Biochemist: The target is a peptidase inhibitor family I36 protein from Actinomycetes: MRNRRMALGLVTSAAAAVALSSAGTAQAAPTGAADANGPSGCNNNVCVYTAYTGSGYQVWAEFDHSSVQDGHLDVWGPGLSRRSSPNGYWPAGHDTQRWSGQGDGQVCAEGWSRYGGQWHSVGLPCVTI

The starting antibody Fv, numbered sequentially along each chain: VH: EVQLVESGGGLVQPGGSLRLSCATSGFTFSDYWMSWVRQAPGKGLVWIGEVEPDGDIVNYTPSLKDQFTISRDNAKNTLYLQMNSLRAEDTAVYYCTRIATGPNGGPIGYLDYWGQGTLVTVSS VL: DIQMTQSPSSLSASVGDRVTITCRASQDIRRKLNWYQQKPGKAPKLLIYYADSLQSGVPSRFSGSGSGTDFTFTISSLQPEDIATYYCQQYYRIPYTFGQGTKLEIK

Predicted starting complex, target first:
């Protein structure tokens, strides 16, 4: 079960201070505290993980059981255009950085491995948030 | 040499607040996820939460998230734990820990260095 | 939350014995499991990560195995300095829970 937060009006109420000397740098307060685990899933050699936050979700991915000598992992989902991890050596079980998105829908990862001079998809798990 | 040194522990009354600090050295602090773990006297280890290298993502044990706030100051190489509304059950040694972190900034998930801990006693 | 159950809660063994401690997860955690050693009065120390990978500087008499829900930690030949409490920890899903610990004593 997905833990959902009514984050619509949840904005840090430091707004009164923003109108003063720091008003020229209207940067949103960081939000990323995970409140509950989201769904996760695996397909072939790729796993995708999610966690719910107060403002949306986090997503990350890994290669599941076989290290990838030259490759990377992509993720995408609601409020998050496709993001790619760096190319290189990826031991099995090593996670990508975490990315944040917002909204409901499908969150996916795709693992890519280069061998024989060609790129091969080695998995494309998707989960619904 | 990697060093993590907690401070700020002590005696506090129920309902009180306390802020713990963890001074770090011997590594590039801003490259690592960091974590807090506690241990009540004679009891096991309890994971409190973690914070990403740039401080934007913080994850907590859900039952503790309303009471504790983890933050970091990368300019000072210091990790913090703000504890509010303290109760007797929060009496514990609080450990600062470093999470093994890959070169791409992703956490590897194990706590490879621990501080000596600082004791917090919540008693009237 | 994923519960981690260690067995036994305590044990006594002689120097040179093979010691085995188990850790059971309440759900599949893949291989996302660590083992820590805590000597009396000291902070915990990482021994094994990812179920079976030995941390740098840890003696080879320590080993781990398992995947899914059942994991084993082994000391192949117990040494006097191995008196400690041993903890498993899953890092598959938050909160990253620890087992209750296994207290190891030397006879």
């Amino acid at each position: 079960m997905r833990n959902r937060r009514m984050a619509l009006g949840l904005v840090t109420s430091a707004a009164a201070a923003v109108a003063l000397s720091s008003a020229g740098t209207a940067q949103a307060a960081p939000t990323g505290a995970a409140d509950a685990n989201g769904p996760s899933g695996c397909n072939n050699n790729v796993c995708v993980y999610t966690a719910y936050t107060g403002s949306g979700y986090q997503v990350w991915a890994e290669f599941d059981h076989s290290s990838v000598q030259d490759g990377h992992l992509d993720v995408w989902g609601p409020g998050l255009s496709r993001r790619s991890s760096p190319n290189g050596y990826w031991p099995a079980g090593h996670d990508t950085q975490r990315w944040s998105g917002q909204g409901d829908g499908q969150v996916c990862a795709e693992g890519w491995s280069r061998y024989g001079g060609q790129w091969h998809s080695v998995g494309l798990p998707c989960v619904t948030i | 040499e990697v060093q993590l040194v907690e401070s700020g522990g002590g005696l506090v009354q129920p309902g009180g607040s306390l802020r713990l600090s963890c001074a770090t050295s011997g590594f590039t602090f801003s490259d690592y996820w960091m974590s807090w773990v506690r241990q009540a006297p004679g009891k096991g280890l309890v994971w409190i939460g973690e914070v990403e290298p740039d401080g934007d993502i913080v994850n907590y044990t859900p039952s503790l998230k309303d009471q504790f706030t983890i933050s970091r100051d990368n300019a000072k190489n210091t990790l913090y734990l703000q504890m509010n509304s303290l109760r007797a059950e929060d009496t514990a040694v609080y450990y600062c820990t470093r999470i093994a972190t890959g070169p791409n900034g992703g956490p590897i998930g194990y706590l490879d260095y621990w501080g000596q801990g600082t004791l917090v006693t919540v008693s009237s | 939350d994923i519960q981690m159950t260690q067995s036994p809660s305590s044990l006594s063994a002689s120097v040179g014995d093979r010691v085995t401690i188990t850790c059971r997860a309440s759900q599949d955690i893949r291989r996302k499991l660590n083992w820590y050693q805590q000597k009396p009065g000291k902070a915990p120390k990482l021994l094994i990560y990812y179920a079976d990978s030995l941390q740098s500087g840890v003696p080879s008499r320590f080993s781990g195995s398992g995947s899914g829900t059942d994991f084993t930690f082994t000391i192949s030949s117990l040494q006097p300095e191995d008196i400690a409490t041993y903890y498993c920890q899953q890092y598959y899903r938050i909160p990253y829970t620890f087992g209750q610990g296994t207290k190891l004593e030397i006879k």

Structural biologist: Every structure and binding outcome here is computed rather than measured.

Biochemist: Does heavy asparagine 104 to glycine, with heavy isoleucine 108 to leucine, sacrifice binding strength?

Structural biologist: No, predicted strength improves, making this the working design. In CDR-H3, Gly104 gives up asparagine's packing against target Pro86 and Trp90, while Leu108 keeps the contact with target His94. Heavy Ile57 newly meets target Arg98. Glycine may let the loop settle, but neither substitution can be credited alone.

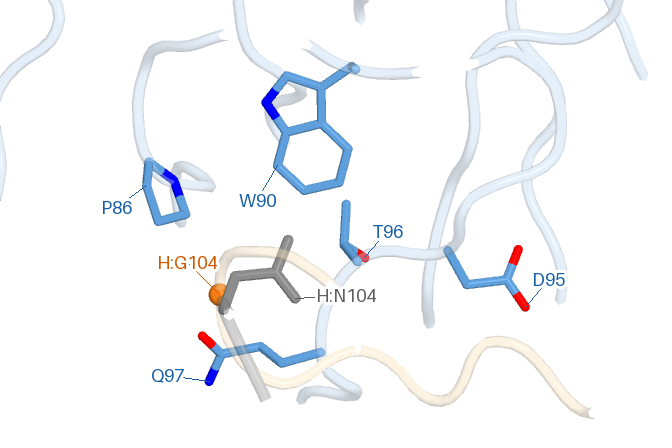
Heavy asparagine 104 (gray) to glycine (orange), with target residues including Pro86, Trp90 and Gln97 in blue. Only one of the repeated predictions is pictured each time, with dashes for its possible hydrogen bonds; only those that persist from model to model count as bonds in the text.

Biochemist: Would heavy valine 58 to methionine, with light arginine 93 to tyrosine, lose grip?

Structural biologist: Yes, the modelled grip loosens greatly, leaving no reliable pose. Heavy Val58 only grazes the target, but Arg93 in CDR-L3 hydrogen-bonds to target Asn37 and the backbone of Gly38 and Thr50. Tyrosine probably cannot replace that network, though methionine may contribute.

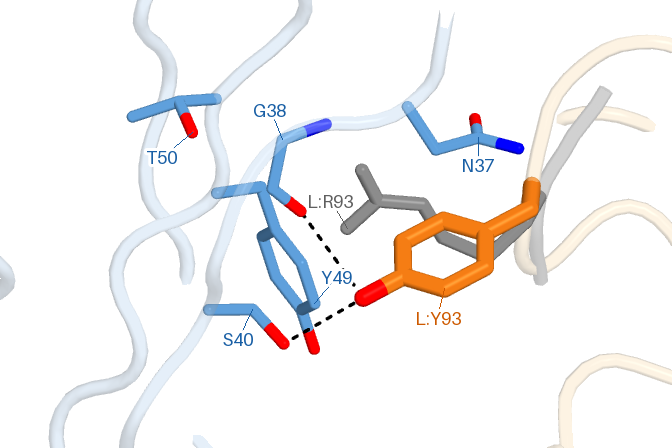
Light arginine 93 to tyrosine, near target Asn37, Gly38 and Thr50.

Biochemist: Can I order light isoleucine 94 to threonine without losing binding?

Structural biologist: No, predicted binding drops sharply. This CDR-L3 residue keeps its backbone hydrogen bond to target Asn37, yet the pose shifts. The contacts don't explain it; perhaps isoleucine's nonpolar bulk seats the loop.

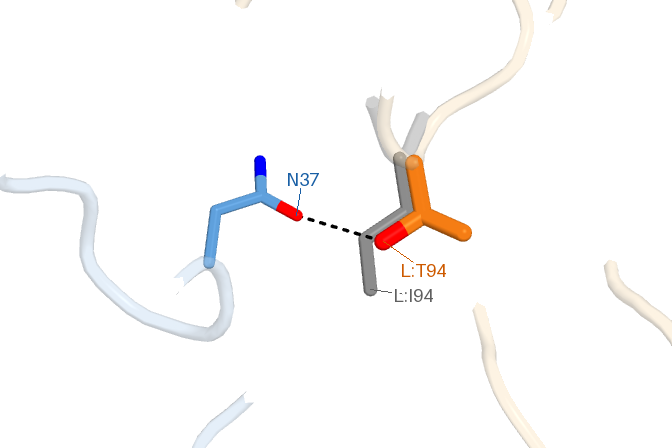
Light isoleucine 94 to threonine beside target Asn37, with the old binder overlaid on the new pose.

Biochemist: Evaluate heavy valine 58 to threonine with light isoleucine 94 to valine: better, worse or equivalent?

Structural biologist: A far worse predicted binder. Without a dependable pose, the fate of light Ile94's bond to target Asn37 is unclear. Even trimming one carbon there may matter, but the polar threonine in CDR-H2 could also be responsible.

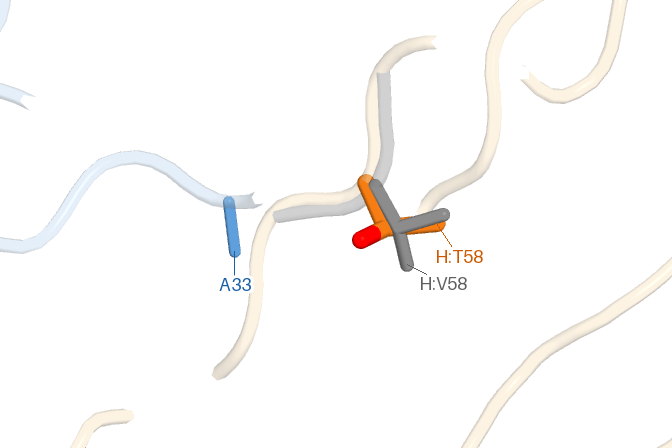
Heavy valine 58 to threonine near target Ala33, overlaid on the earlier pose.

Biochemist: Is heavy glycine 105 to arginine better, worse or the same as the working design?

Structural biologist: About the same by prediction, so glycine stays. Either residue in this CDR-H3 spot merely brushes target Gln97, and the added charge finds no partner.

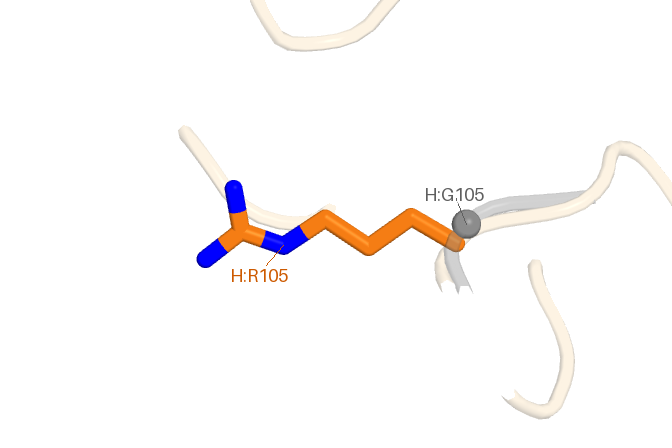
Heavy glycine 105 to arginine, with no target residue close enough to draw.

Biochemist: Does heavy tryptophan 33 to tyrosine, with light tyrosine 92 to threonine, sacrifice strength?

Structural biologist: Yes, predicted strength falls steeply, and no convincing complex forms. Trp33 in CDR-H1 lies against target Arg98, and Tyr92 in CDR-L3 against target Tyr49. Broad rings suit both partners, so shrinking one or removing the other could explain the loss.

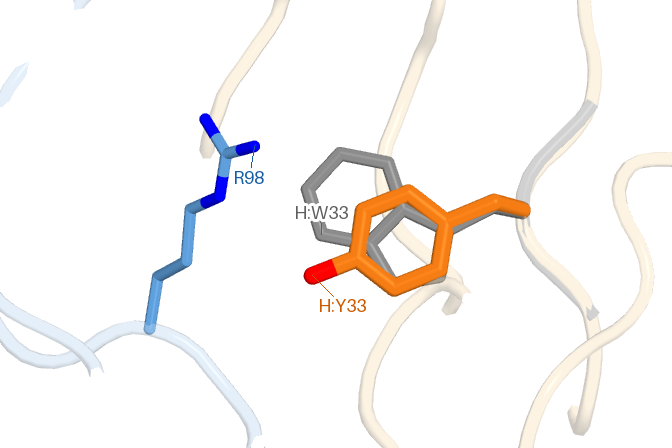
Heavy tryptophan 33 to tyrosine beside target Arg98, overlaid on the earlier pose.

Biochemist: Would a light lysine 32 to arginine variant lose grip?

Structural biologist: Yes, its computed grip loosens drastically, and its placement is uncertain. Lys32 in CDR-L1 forms salt bridges with target Glu62 and Asp95. Arginine keeps the charge, so its broader tip presumably fits poorly between them.

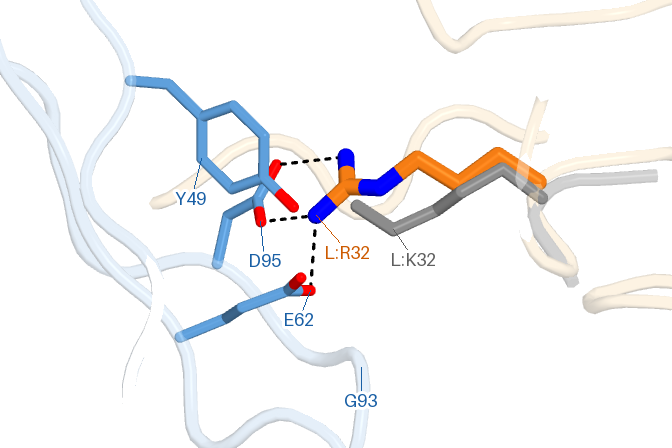
Light lysine 32 to arginine, near target Glu62, Gly93 and Asp95.

Biochemist: Can I order heavy tyrosine 110 to asparagine, with light arginine 93 to lysine, without worrying about binding?

Structural biologist: No, binding is expected to drop, and the pose moves. Asn110 in CDR-H3 loses tyrosine's faint contact with target His94. Light Lys93 still rests against target Asn37 but lacks arginine's hydrogen bonds. Charge alone may be insufficient there, although either substitution could be responsible.

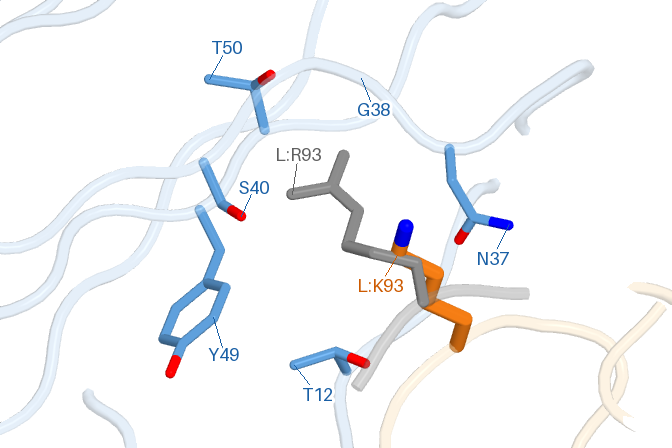
Light arginine 93 to lysine, near target Asn37, Gly38 and Thr50.

Biochemist: Evaluate light arginine 30 to tryptophan: better, worse or equivalent?

Structural biologist: A much worse binder by prediction, with no trustworthy pose. Arg30 in CDR-L1 pairs with target Asp64. A bulky, neutral ring cannot make that salt bridge, which suggests this acidic patch needs a positive partner.

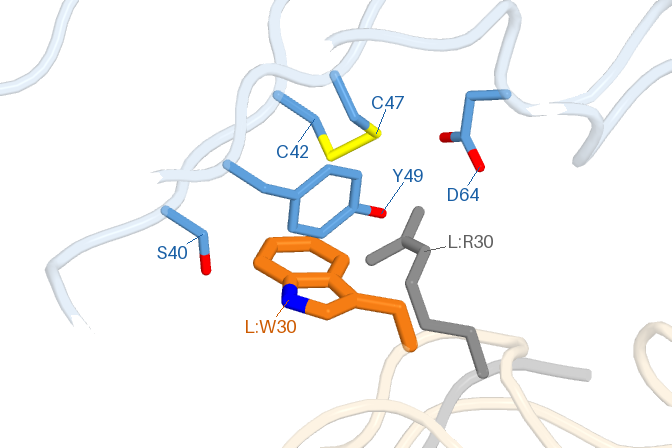
Light arginine 30 to tryptophan, near target Ser40, Tyr49 and Asp64.

Biochemist: Is heavy glycine 106 to arginine, with light tyrosine 92 to arginine, better, worse or the same?

Structural biologist: Far worse in the prediction, which cannot place the antibody reliably. Gly106 in CDR-H3 skims target Asp95, Thr96 and Gln97, where arginine may lack room. Light position 92 also loses the ring that meets target Tyr49. The two effects cannot be separated.

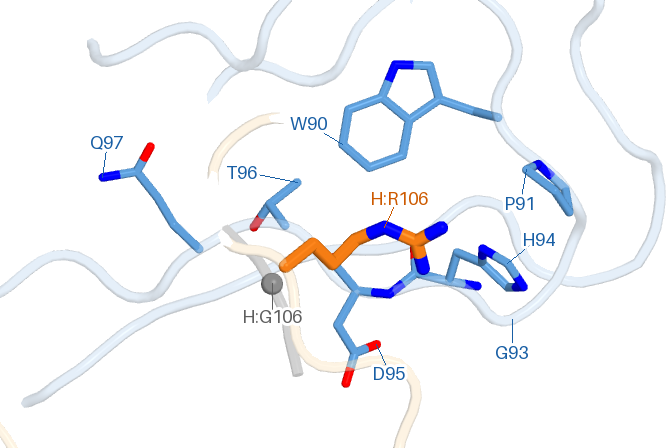
Heavy glycine 106 to arginine near target Trp90, Asp95 and Thr96, overlaid on the earlier pose.

Biochemist: Does heavy proline 107 to arginine, with light tyrosine 92 to phenylalanine, sacrifice strength?

Structural biologist: No, predicted strength rises, and both join the working design. Light Phe92 still lies against target Tyr49, so the hydroxyl seems dispensable. In CDR-H3, proline's glancing contacts give way to an arginine near target Arg98, normally a repulsive pairing. Heavy Ile57 gains contact with target Gly32, while light Arg93 loses hydrogen bonds to target Asn37 and Thr50. These contacts don't readily explain the gain.

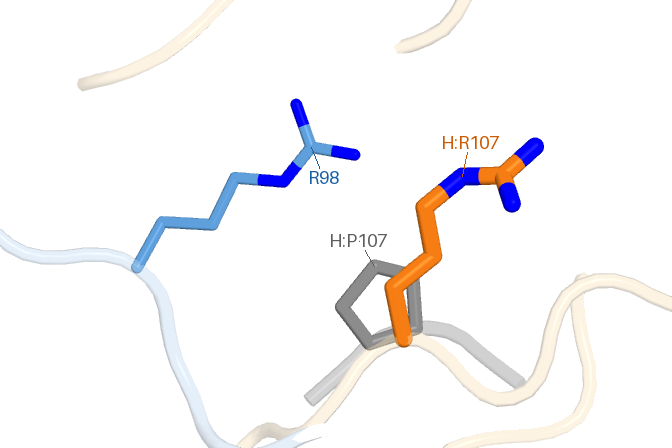
Heavy proline 107 to arginine beside target Arg98, with the old binder overlaid on the new pose.

Biochemist: Would heavy aspartate 56 to serine, with heavy proline 103 to alanine, lose grip?

Structural biologist: No, the modelled grip stays about the same, and neither is kept. Ser56 in CDR-H2 makes backbone hydrogen bonds with target Thr31 and Gly32, which aspartate only grazes, but heavy Ile57 loses its contact with target Gly32, perhaps offsetting them. Ala103 in CDR-H3, like proline, hardly reaches target Trp90.

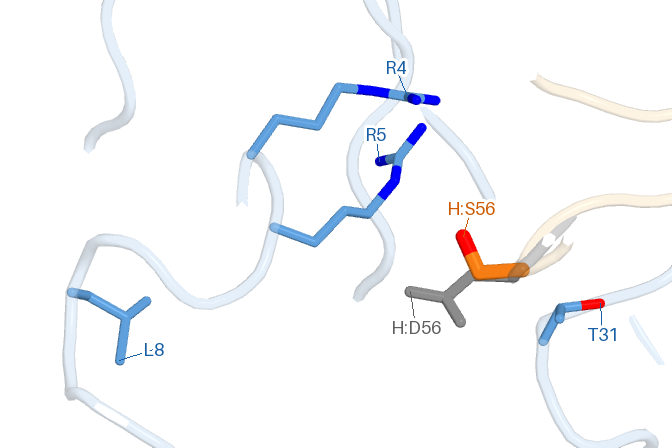
Heavy aspartate 56 to serine, near target Arg4, Arg5 and Thr31.

Biochemist: Can I order light proline 95 to arginine without losing binding?

Structural biologist: Yes, predicted binding improves greatly, and this becomes the working design. Pro95 in CDR-L3 has no lasting target contact, whereas arginine hydrogen-bonds to the backbone of target Asp35. Light Arg93 gains bonds to target Ser40 and the Thr50 backbone, plus packing against Tyr49. That apparently outweighs losses such as light Ile94's bond to target Asn37; removing proline may let the loop reseat.

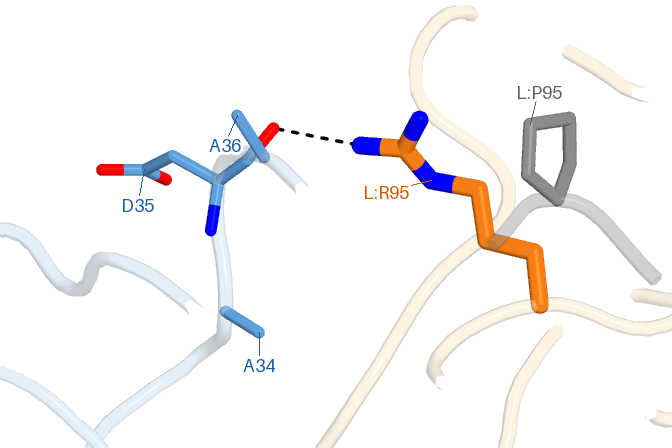
Light proline 95 to arginine, near target Ala34, Asp35 and Ala36.

Biochemist: Evaluate heavy glycine 106 to phenylalanine: better, worse or equivalent?

Structural biologist: A far worse predicted binder. The ring presses against target Trp90, Asp95 and Thr96, where glycine makes little contact. However, light Arg30 loses a salt bridge with target Glu62, and light Arg93 loses its contacts with target Ser40 and Trp60. Bulk in CDR-H3 may lever the light chain out of position.

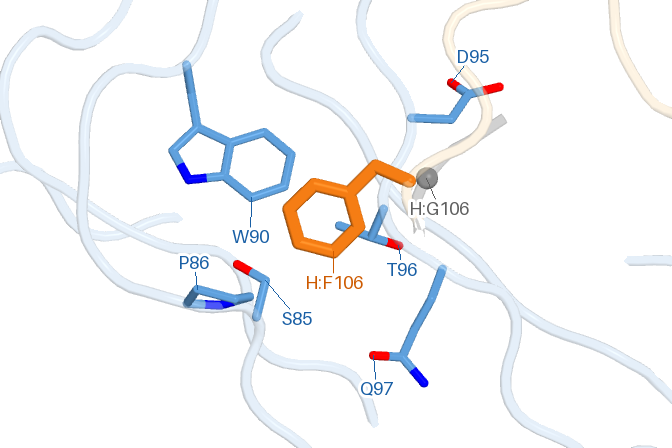
Heavy glycine 106 to phenylalanine, near target Trp90, Asp95 and Thr96.

Biochemist: Is heavy glycine 55 to arginine, with heavy aspartate 56 to tyrosine, better, worse or the same?

Structural biologist: About the same by prediction, so neither is adopted. CDR-H2 position 55 has no steady partner either way. In the working design, heavy Asp56 now forms a salt bridge with target Arg5 and a backbone bond with Gly32, while tyrosine only brushes Gly32. Those contacts appear dispensable.

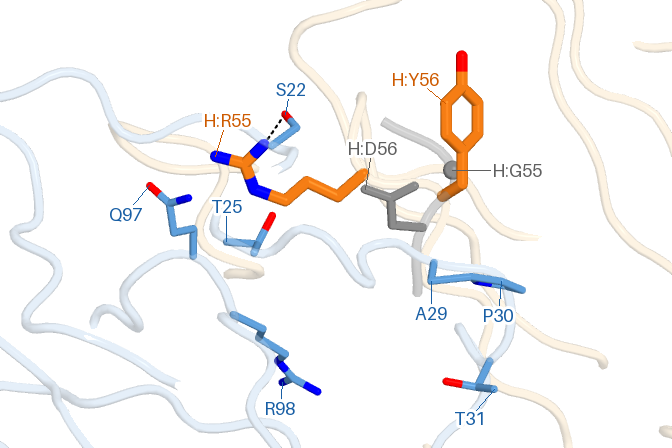
Heavy aspartate 56 to tyrosine and glycine 55 to arginine, with target residues including Pro30, Thr31 and Arg98.

Biochemist: Which design is best overall?

Structural biologist: The one carrying heavy Gly104, Arg107 and Leu108 with light Phe92 and Arg95, predicted to bind far better than the start: VH: EVQLVESGGGLVQPGGSLRLSCATSGFTFSDYWMSWVRQAPGKGLVWIGEVEPDGDIVNYTPSLKDQFTISRDNAKNTLYLQMNSLRAEDTAVYYCTRIATGPGGGRLGYLDYWGQGTLVTVSS VL: DIQMTQSPSSLSASVGDRVTITCRASQDIRRKLNWYQQKPGKAPKLLIYYADSLQSGVPSRFSGSGSGTDFTFTISSLQPEDIATYYCQQYFRIRYTFGQGTKLEIK

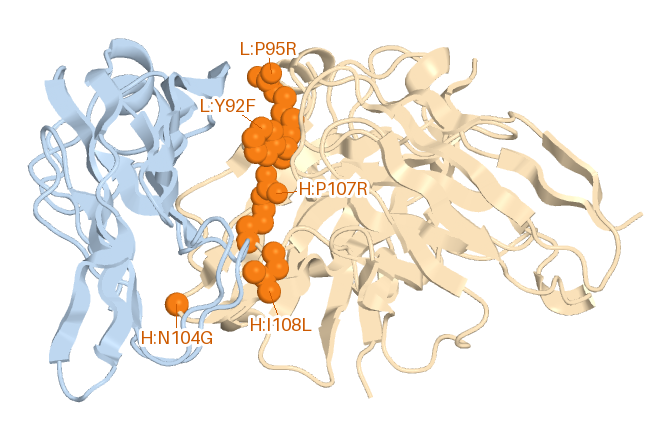
The final complex, with the target pale blue, the binder pale orange and the substituted side chains as orange spheres.

Biochemist: What does this target want from a binder?

Structural biologist: The predictions favor positive light-chain residues facing target Glu62, Asp64 and Asp95: arginine at 30 and specifically lysine at 32. In CDR-L3, they favor an aromatic ring at 92 against target Tyr49, hydrogen-bonding arginines at 93 and 95, and nonpolar isoleucine at 94. On the heavy chain, they support keeping Trp33 against target Arg98 and Leu108 against target His94. The evidence for those two, and for light 92 and 93, comes only from paired substitutions.

Heavy 55, 56, 103 and 105 look tolerant. The predictions argue against bulk at heavy 106, a small polar residue at light 94, and new contacts gained at the expense of the light chain's polar network.